Shaping a minibinder to the helices of an Smr domain-containing protein

A binder at this site had to cover exposed aromatic and aliphatic side chains while also accommodating the glutamines, lysines and backbone groups around them. Burying nonpolar surface is generally favorable, but a polar group that loses its water needs another partner. The target was an Smr domain-containing protein from Caenorhabditis, and the binder was a helical protein of 86 residues. All structures and binding outcomes described here came from computation, and none was measured.

Target sequence: MSQVRQKVLFSQAYEKAKAQHMLEISQLYNKANTLSGGAFRRKLSKIDRKVIRWNEQSNRQDYYDLHGMSKLGAQRYVESIVAGKTGKFRFETGRDLHSTNNVAKIKNALLEEYRERPRCSIRVDSSNYGVLVLDKW

Starting binder sequence: MSKEEKVSKFLKLNADAFVAFMTGDKKTLKEKEKELAPLLKEIEKVVGPEVSKKLKEAFKKAKGNKVKLFKSYNDILNEYLEKEAQ

The two are predicted to dock like this:
């Protein structure tokens, strides 16, 4: 039945686009890892901007995929999203697959920054350890 | 081709355009958009006034945001196909 295939096609389209996005991020990190000092920091900023564009283009309400961001880039981005707003926000940081991964750094930094903030709570999603849930009121 | 076949073709092209947009494939995006525009005009004529109105309003509400538009067209036309299958 073509109806089921049509719904599956758009879901597959999203996953295909996301896989390509993550591949491009990996390639940029490979280049960044050959750099040092200012050149390295500029490449990280480029990567952070690419991730921000992905989120803005994806048009998901109150869900933000932080895969590939630098720690400081992720902190700045999350603050730019939540400052002066209320509601529930979800931030995908990914799962820690290797000890050299930035996933734990981003997750821990966000938890530490927001857990003590007034009218704010942040936690790891119990059903998905790769997602942080931030509530502001 | 039947109205259901036109809508199914649109949905496939719409998904392809979304992938091309998100991956920066400007050539493919342009090609898909050339196919989508006339097909959308045909679809608006055959899906009935309520669905046609939703499609036109989705275009206005998207305000040039391509991802919002691709998603809205996908959702509206899949809902149409589901109702037609009932």
């Amino acid at each position: 039945m073509s109806q089921v295939r049509q719904k599956v096609l758009f879901s597959q389209a999203y996953e295909k686009a996301k896989a390509q996005h993550m591949l491009e991020i990996s390639q940029l990190y490979n280049k960044a890892n050959t750099l040092s000092g200012g050149a390295f920091r500029r490449k990280l900023s480029k990567i952070d901007r690419k991730v921000i564009r992905w989120n803005e283009q994806s048009n998901r309400q109150d869900y933000y995929d932080l895969h590939g961001m630098s720690k400081l880039g992720a902190q700045r981005y999350v603050e730019s999203i939540v400052a002066g707003k209320t509601g529930k926000f979800r931030f995908e940081t990914g799962r820690d697959l290797h000890s050299t991964n930035n996933v734990a750094k981003i997750k821990n930094a966000l938890l530490e920054e927001y857990r003590e903030r007034p009218r704010c709570s942040i936690r790891v999603d119990s059903s998905n350890y790769g997602v942080l849930v931030l509530d502001k009121w | 081709m039947s109205k259901e076949e036109k809508v199914s073709k649109f949905l496939k092209l719409n998904a392809d355009a979304f992938v091309a947009f998100m991956t920066g494939d400007k050539k493919t995006l342009k090609e898909k958009e050339k196919e989508l525009a006339p097909l959308l005009k045909e679809i608006e004529k055959v899906v009935g006034p309520e669905v046609s109105k939703k499609l036109k309003e989705a275009f206005k509400k998207a305000k040039g945001n391509k991802v919002k538009l691709f998603k809205s067209y996908n959702d509206i036309l899949n809902e149409y196909l589901e109702k037609e299958a009932q």

The starting binder met the target with its first and fourth helices. From the first, Phe18 lay against target Phe10, Ala13 and Tyr14, while Met22 reached target Ala17, Trp54, Gln57 and Ser58. From the fourth, Phe70, Lys71 and Asn74 gathered around target Phe10, and Glu82 formed a salt bridge with target Lys7. A script chose the substitutions, all in the binder, and each variant was compared with the baseline, the best design up to that point.

With Ser8Asn + Lys68His, the binder's predicted hold on the target loosened. Both original residues had been peripheral: Ser8, in the first helix, grazed target Gln6, and Lys68, in the fourth, grazed target Asn59. The variant could not be placed reliably on the target, and such faint original contacts did not explain the loss. The starting design remained the baseline.

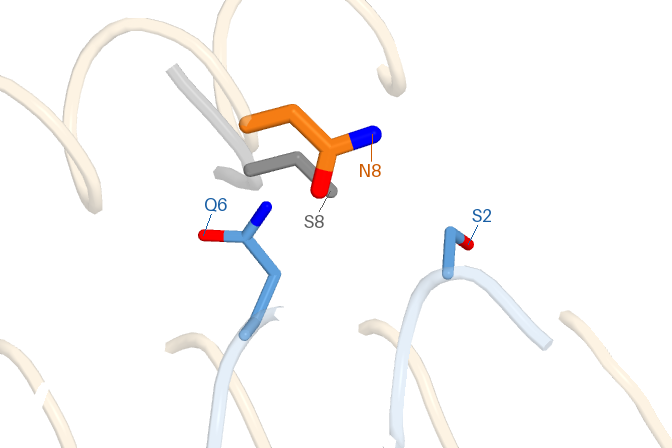
Ser8Asn near target Ser2 and Gln6, with the old side chain in gray, the new one in orange and target residues in blue. In every panel, a dashed line is a polar contact in that particular model; the discussion ignores those that don't recur across predictions.

If the binder took on Met22Thr + Glu82Thr, its engagement was expected to be severely impaired. No dependable arrangement of the complex emerged. Short, branched threonine could probably neither span the target surface from Ala17 to Ser58, as methionine had, nor replace the glutamate's charge opposite target Lys7. The pair was discarded without showing which change cost more.

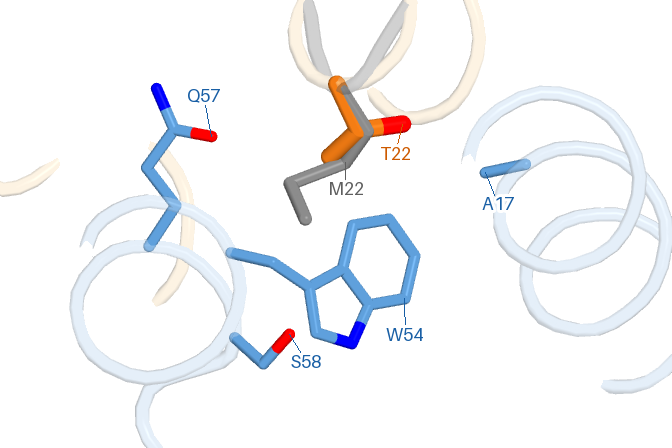
Met22Thr laid onto the earlier design's pose, beside target Ala17, Trp54, Gln57 and Ser58.

Versus the baseline, Phe18Arg was predicted to bind far worse. Phenylalanine had rested on the largely nonpolar patch of target Phe10, Ala13 and Tyr14, whereas the arginine variant had no convincing bound position. The likely reason was that a fitted ring had given way to a charged group that is costly to remove from water. Phe18 stayed.

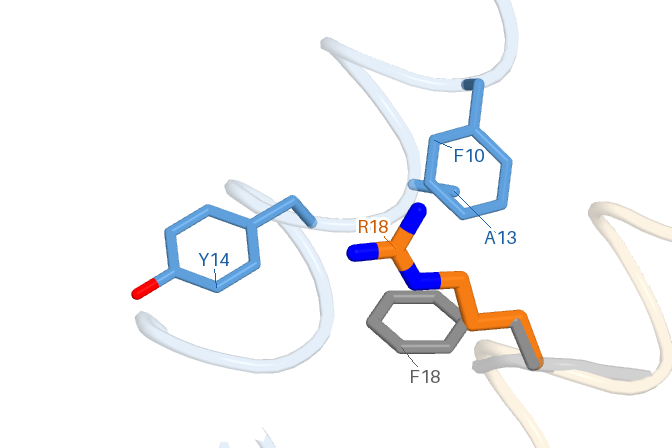
Phe18Arg laid onto the earlier design's pose, beside target Phe10, Ala13 and Tyr14.

Phe18Tyr + Val19Leu seemed to help predicted binding greatly. Tyrosine kept the ring's contacts with target Phe10, Ala13 and Tyr14. Next door, valine had touched target Ala13 and Lys16, while leucine lay against Lys16 and Ala17, and binder Ala15 gained contact with target Leu9. The longer leucine may have fitted the target helix more snugly, though neither substitution was tested alone. Both entered the baseline.

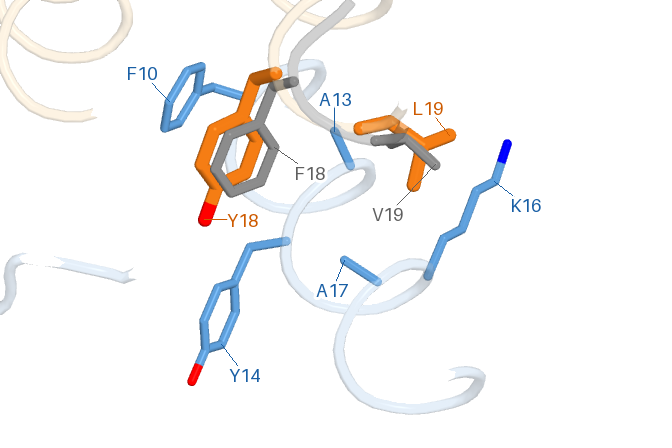
Phe18Tyr and Val19Leu with target Phe10, Ala13, Tyr14, Lys16 and Ala17.

With Leu19Ala + Leu81Lys, the binder was expected to bind much less tightly. Leu19 had covered target Lys16 and Ala17, while Leu81, late in the fourth helix, had only brushed target Gln3. The variant's placement was uncertain. Trimming leucine to a methyl group plausibly left a gap, but the added positive charge could also have contributed. Both leucines were retained.

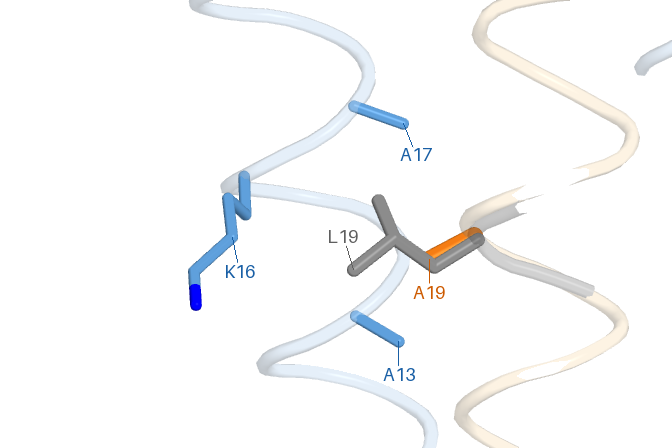
Leu19Ala beside target Ala13, Lys16 and Ala17.

In the calculations, Asn65His + Lys71Leu appeared to compromise binding. Loop residue 65 went from skimming target Asn59 to resting on Gln57, and binder Ala15 picked up target Phe10. Leu71 still met Phe10 but could not make the hydrogen bond that lysine had donated to the backbone of target Ser58. That loss may have outweighed the new packing, although the histidine's part was unresolved. Neither was kept.

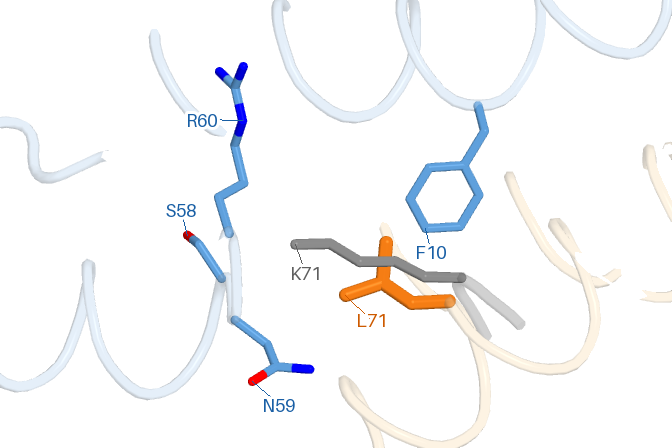
Lys71Leu with target Phe10, Ser58, Asn59 and Arg60.

With Val67Thr, the modelled hold on the target tightened. Threonine is nearly the shape of valine, with a hydroxyl replacing one methyl. From the start of the fourth helix, it preserved the contact with target Asn59 and added a hydrogen bond to the backbone of target Gln57. Binder Phe21 also gained a backbone hydrogen bond with Gln57. Satisfying polar groups without adding bulk probably accounted for the gain, and Thr67 joined the baseline.

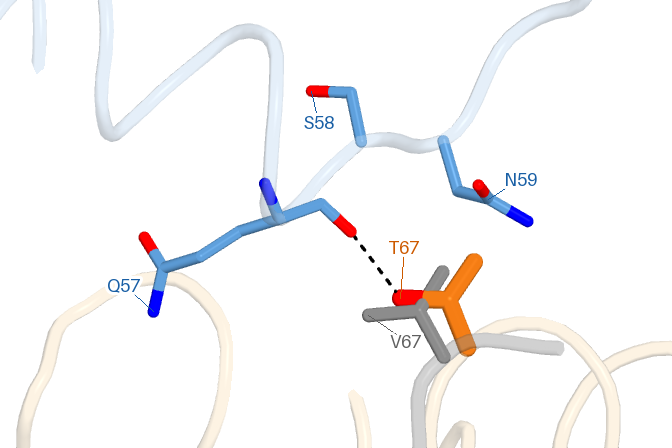
Val67Thr with target Gln57, Ser58 and Asn59.

On taking on Tyr18Phe + Lys71Arg, the binder was predicted to show enhanced engagement. The restored phenylalanine had the same target partners as tyrosine. Lys71 in this baseline only packed against target Phe10, whereas arginine also hydrogen-bonded to the Ser58 backbone, and binder Thr67 settled against Ser58. Arginine's long stem and polar tip seemed suited to both jobs, but its effect was not isolated. Both substitutions were carried forward.

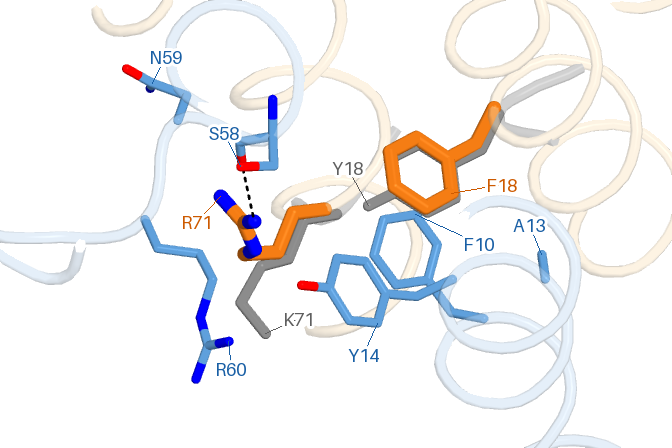
Tyr18Phe and Lys71Arg with target Phe10, Ala13, Tyr14, Ser58, Asn59 and Arg60.

Against this baseline, Ser8Ala was computed to bind about equally well. Alanine made firmer contact with target Gln6 than serine had, but a little more packing at the rim evidently counted for little. Ser8 remained.

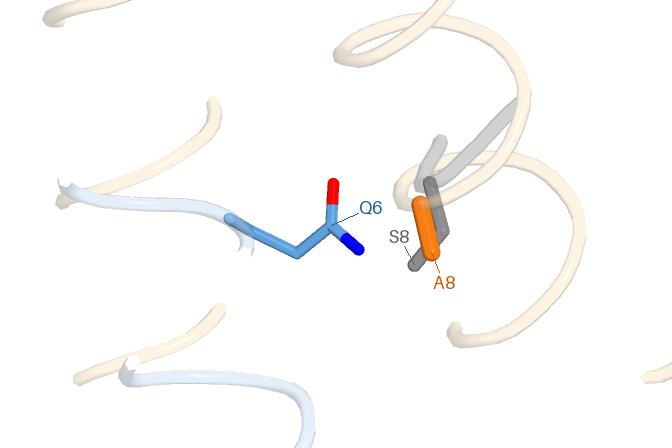
Ser8Ala beside target Gln6.

Val7Ala + Ser8Ala seemed not to matter for predicted binding. Position 7, in the first helix, had no lasting contact with the target as either residue, and this time Ala8 merely grazed target Gln6, as serine had. The baseline stood.

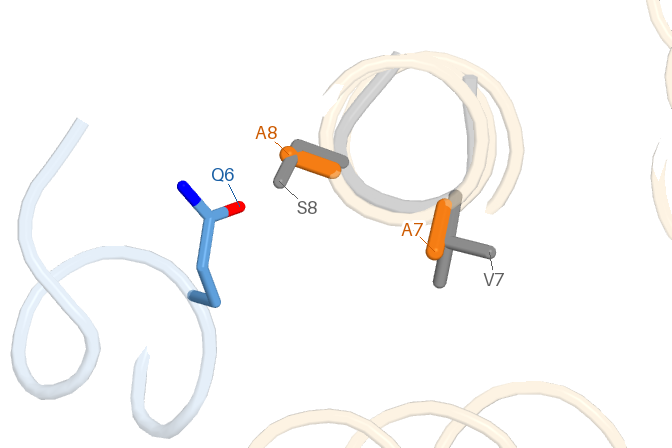
Val7Ala and Ser8Ala near target Gln6.

With Asn14His + Leu81Phe, the binder was expected to bind less tightly. In the first helix, histidine lay against target Phe10, which asparagine had hardly reached, and Phe81 met target Gln6 as leucine had. Binder Ser8 gained a hydrogen bond to Gln6, Leu11 touched Gln6, and Thr67 touched target Gln57, but binder Phe18 lost target Ala13. The larger residues may have disturbed the central fit, a reminder that new contacts need not improve an interface. The pair was dropped.

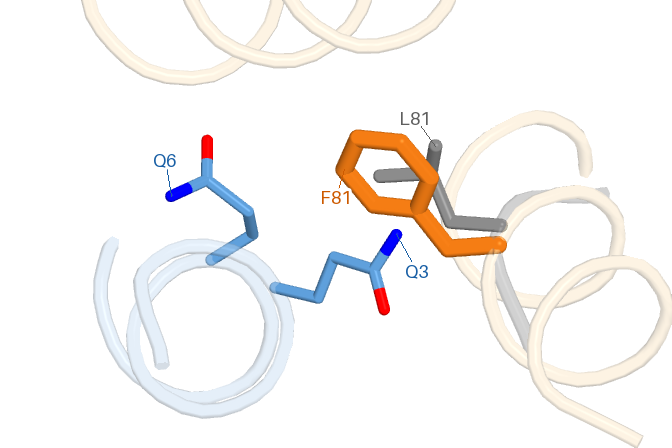
Leu81Phe with target Gln3 and Gln6.

Ser8Ala + Pro38Ala appeared neutral in the predictions. Ala8 leaned on target Gln6, while position 38, in the second helix, stayed clear of the target before and after. Alanine generally suits a helix better than proline does, but no binding benefit showed, and neither change was adopted.

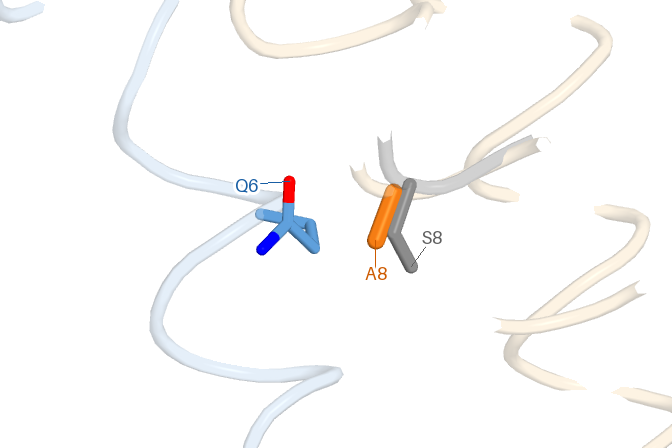
Ser8Ala next to target Gln6.

With Val7Ala + Glu82Asp, the computed hold was essentially unchanged. Position 7 again made no steady contact. Aspartate, one methylene shorter than glutamate, kept the salt bridge to target Lys7 but gave up the packing against it, which suggested that exact length was unimportant here. The baseline was left as it was.

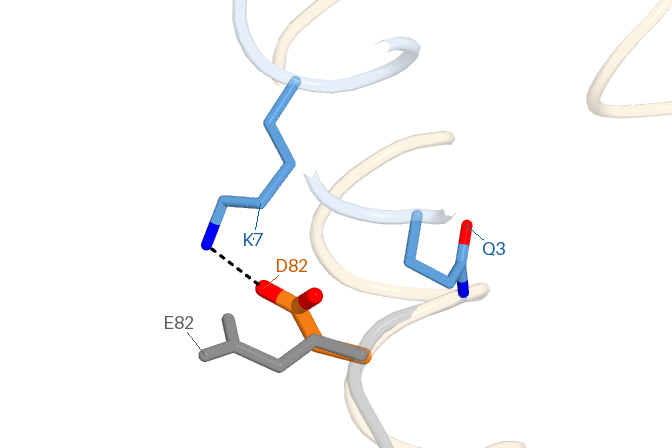
Glu82Asp with target Gln3 and Lys7.

If the binder took on Thr23Val, its engagement was likely to be preserved. Both residues, late in the first helix, packed against target Ala17 and Gln20. Unlike at position 67, the threonine had made no hydrogen bond to the target, so a similar shape apparently sufficed. Thr23 stayed.

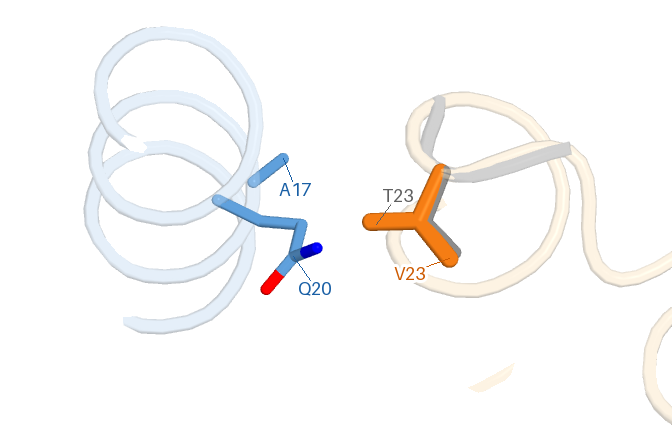
Thr23Val with target Ala17 and Gln20.

Compared with the baseline, Phe59Tyr was predicted to bind about as well. This position in the binder's third helix did not engage the target with either ring, so the added hydroxyl had nothing there to bond with. It was not carried forward.

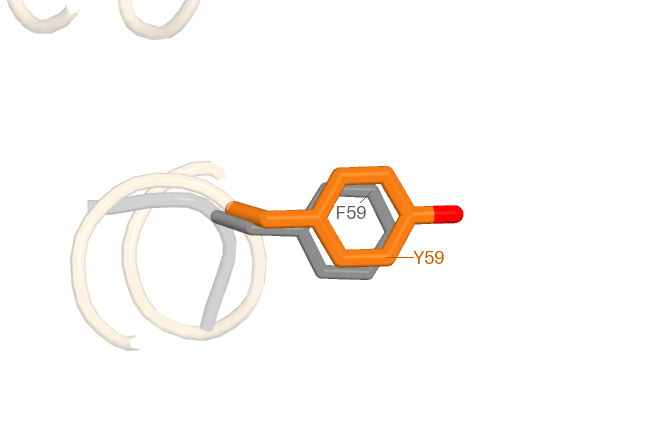
Phe59Tyr, with no target residue close enough to be drawn.

Arg71His seemed to hurt predicted binding. Histidine still packed against target Phe10, and binder Ala15 gained contact with that ring, but the hydrogen bond to the target Ser58 backbone disappeared. Histidine was probably too short to serve both partners. This echoed the Leu71 variant, now with no second substitution to confuse matters, and Arg71 was retained.

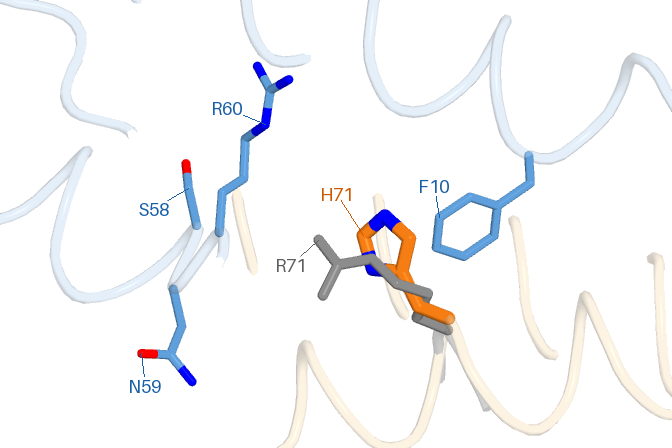
Arg71His with target Phe10, Ser58, Asn59 and Arg60.

With Glu82Pro, the binder was expected to bind about as tightly. Proline abandoned the salt bridge and packing with target Lys7 and only brushed Gln3, while binder Arg71 gained a hydrogen bond to the backbone of target Asn59. Either that bond compensated or the salt bridge was worth little. This pointed to Met22 as the likelier source of the earlier loss with Met22Thr + Glu82Thr. Glu82 remained in the baseline.

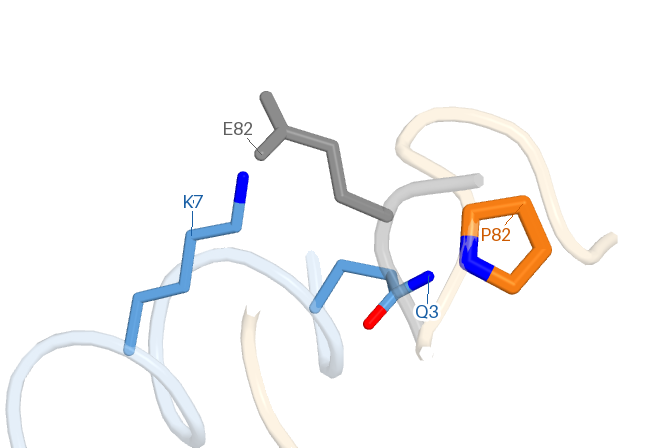
Glu82Pro with target Gln3 and Lys7.

According to the calculations, Thr67Gln appeared to compromise binding severely. Glutamine hydrogen-bonded to the backbone of target Ser58 instead of Gln57, and it kept the packing on Ser58 while losing Asn59. Since even nonpolar valine had been workable here, the longer side chain probably fitted poorly, although the contacts did not fully explain so large a drop. Thr67 was kept.

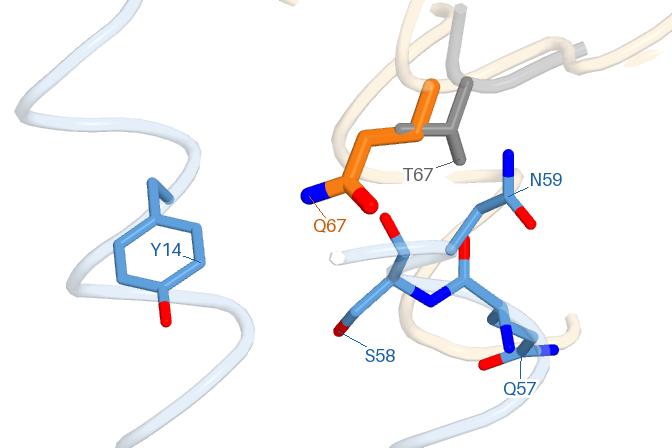
Thr67Gln with target Tyr14, Gln57, Ser58 and Asn59.

The best design overall carried Val19Leu + Val67Thr + Lys71Arg, with position 18 back at its original phenylalanine. It was predicted to bind far better than the starting design, and its interface was modelled with confidence.

Final binder sequence: MSKEEKVSKFLKLNADAFLAFMTGDKKTLKEKEKELAPLLKEIEKVVGPEVSKKLKEAFKKAKGNKTKLFRSYNDILNEYLEKEAQ

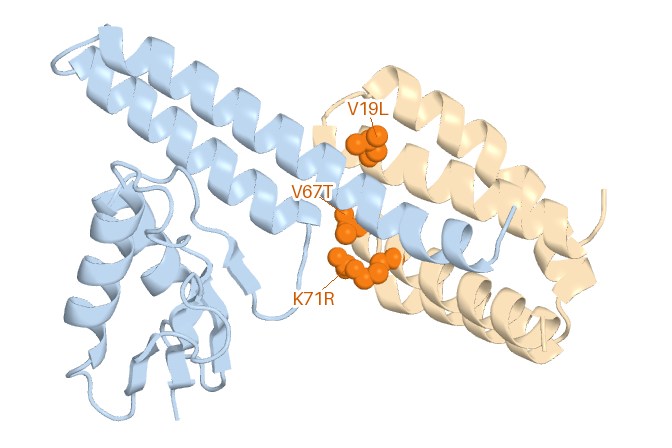
The whole final complex, with the target in pale blue, the binder in pale orange and the side chains that differ from the start as orange spheres.

For this target, the predictions favored a nonpolar center with well-placed hydrogen bonds beside it. Binder position 18 called for an aromatic ring, phenylalanine or tyrosine, over target Phe10, Ala13 and Tyr14. Leucine at 19 against target Lys16 and Ala17, and methionine at 22 reaching toward target Trp54, were also favored, though the evidence came from paired substitutions. Binder Phe70 and Asn74 helped surround target Phe10 but were never varied.

Along target Gln57 to Asn59, the predictions favored compact threonine at binder position 67, bonding to the Gln57 backbone, and a long donor such as arginine at 71, lying on Phe10 while reaching the Ser58 backbone. Binder positions 7, 8, 23, 38, 59 and 82 each tolerated at least one substitution without a gain. The changes to avoid were arginine at 18, a long side chain such as glutamine at 67 and residues at 71 unable to reach the target backbone, along with, less certainly, small residues at 19 or 22 and added bulk at 14 or 81.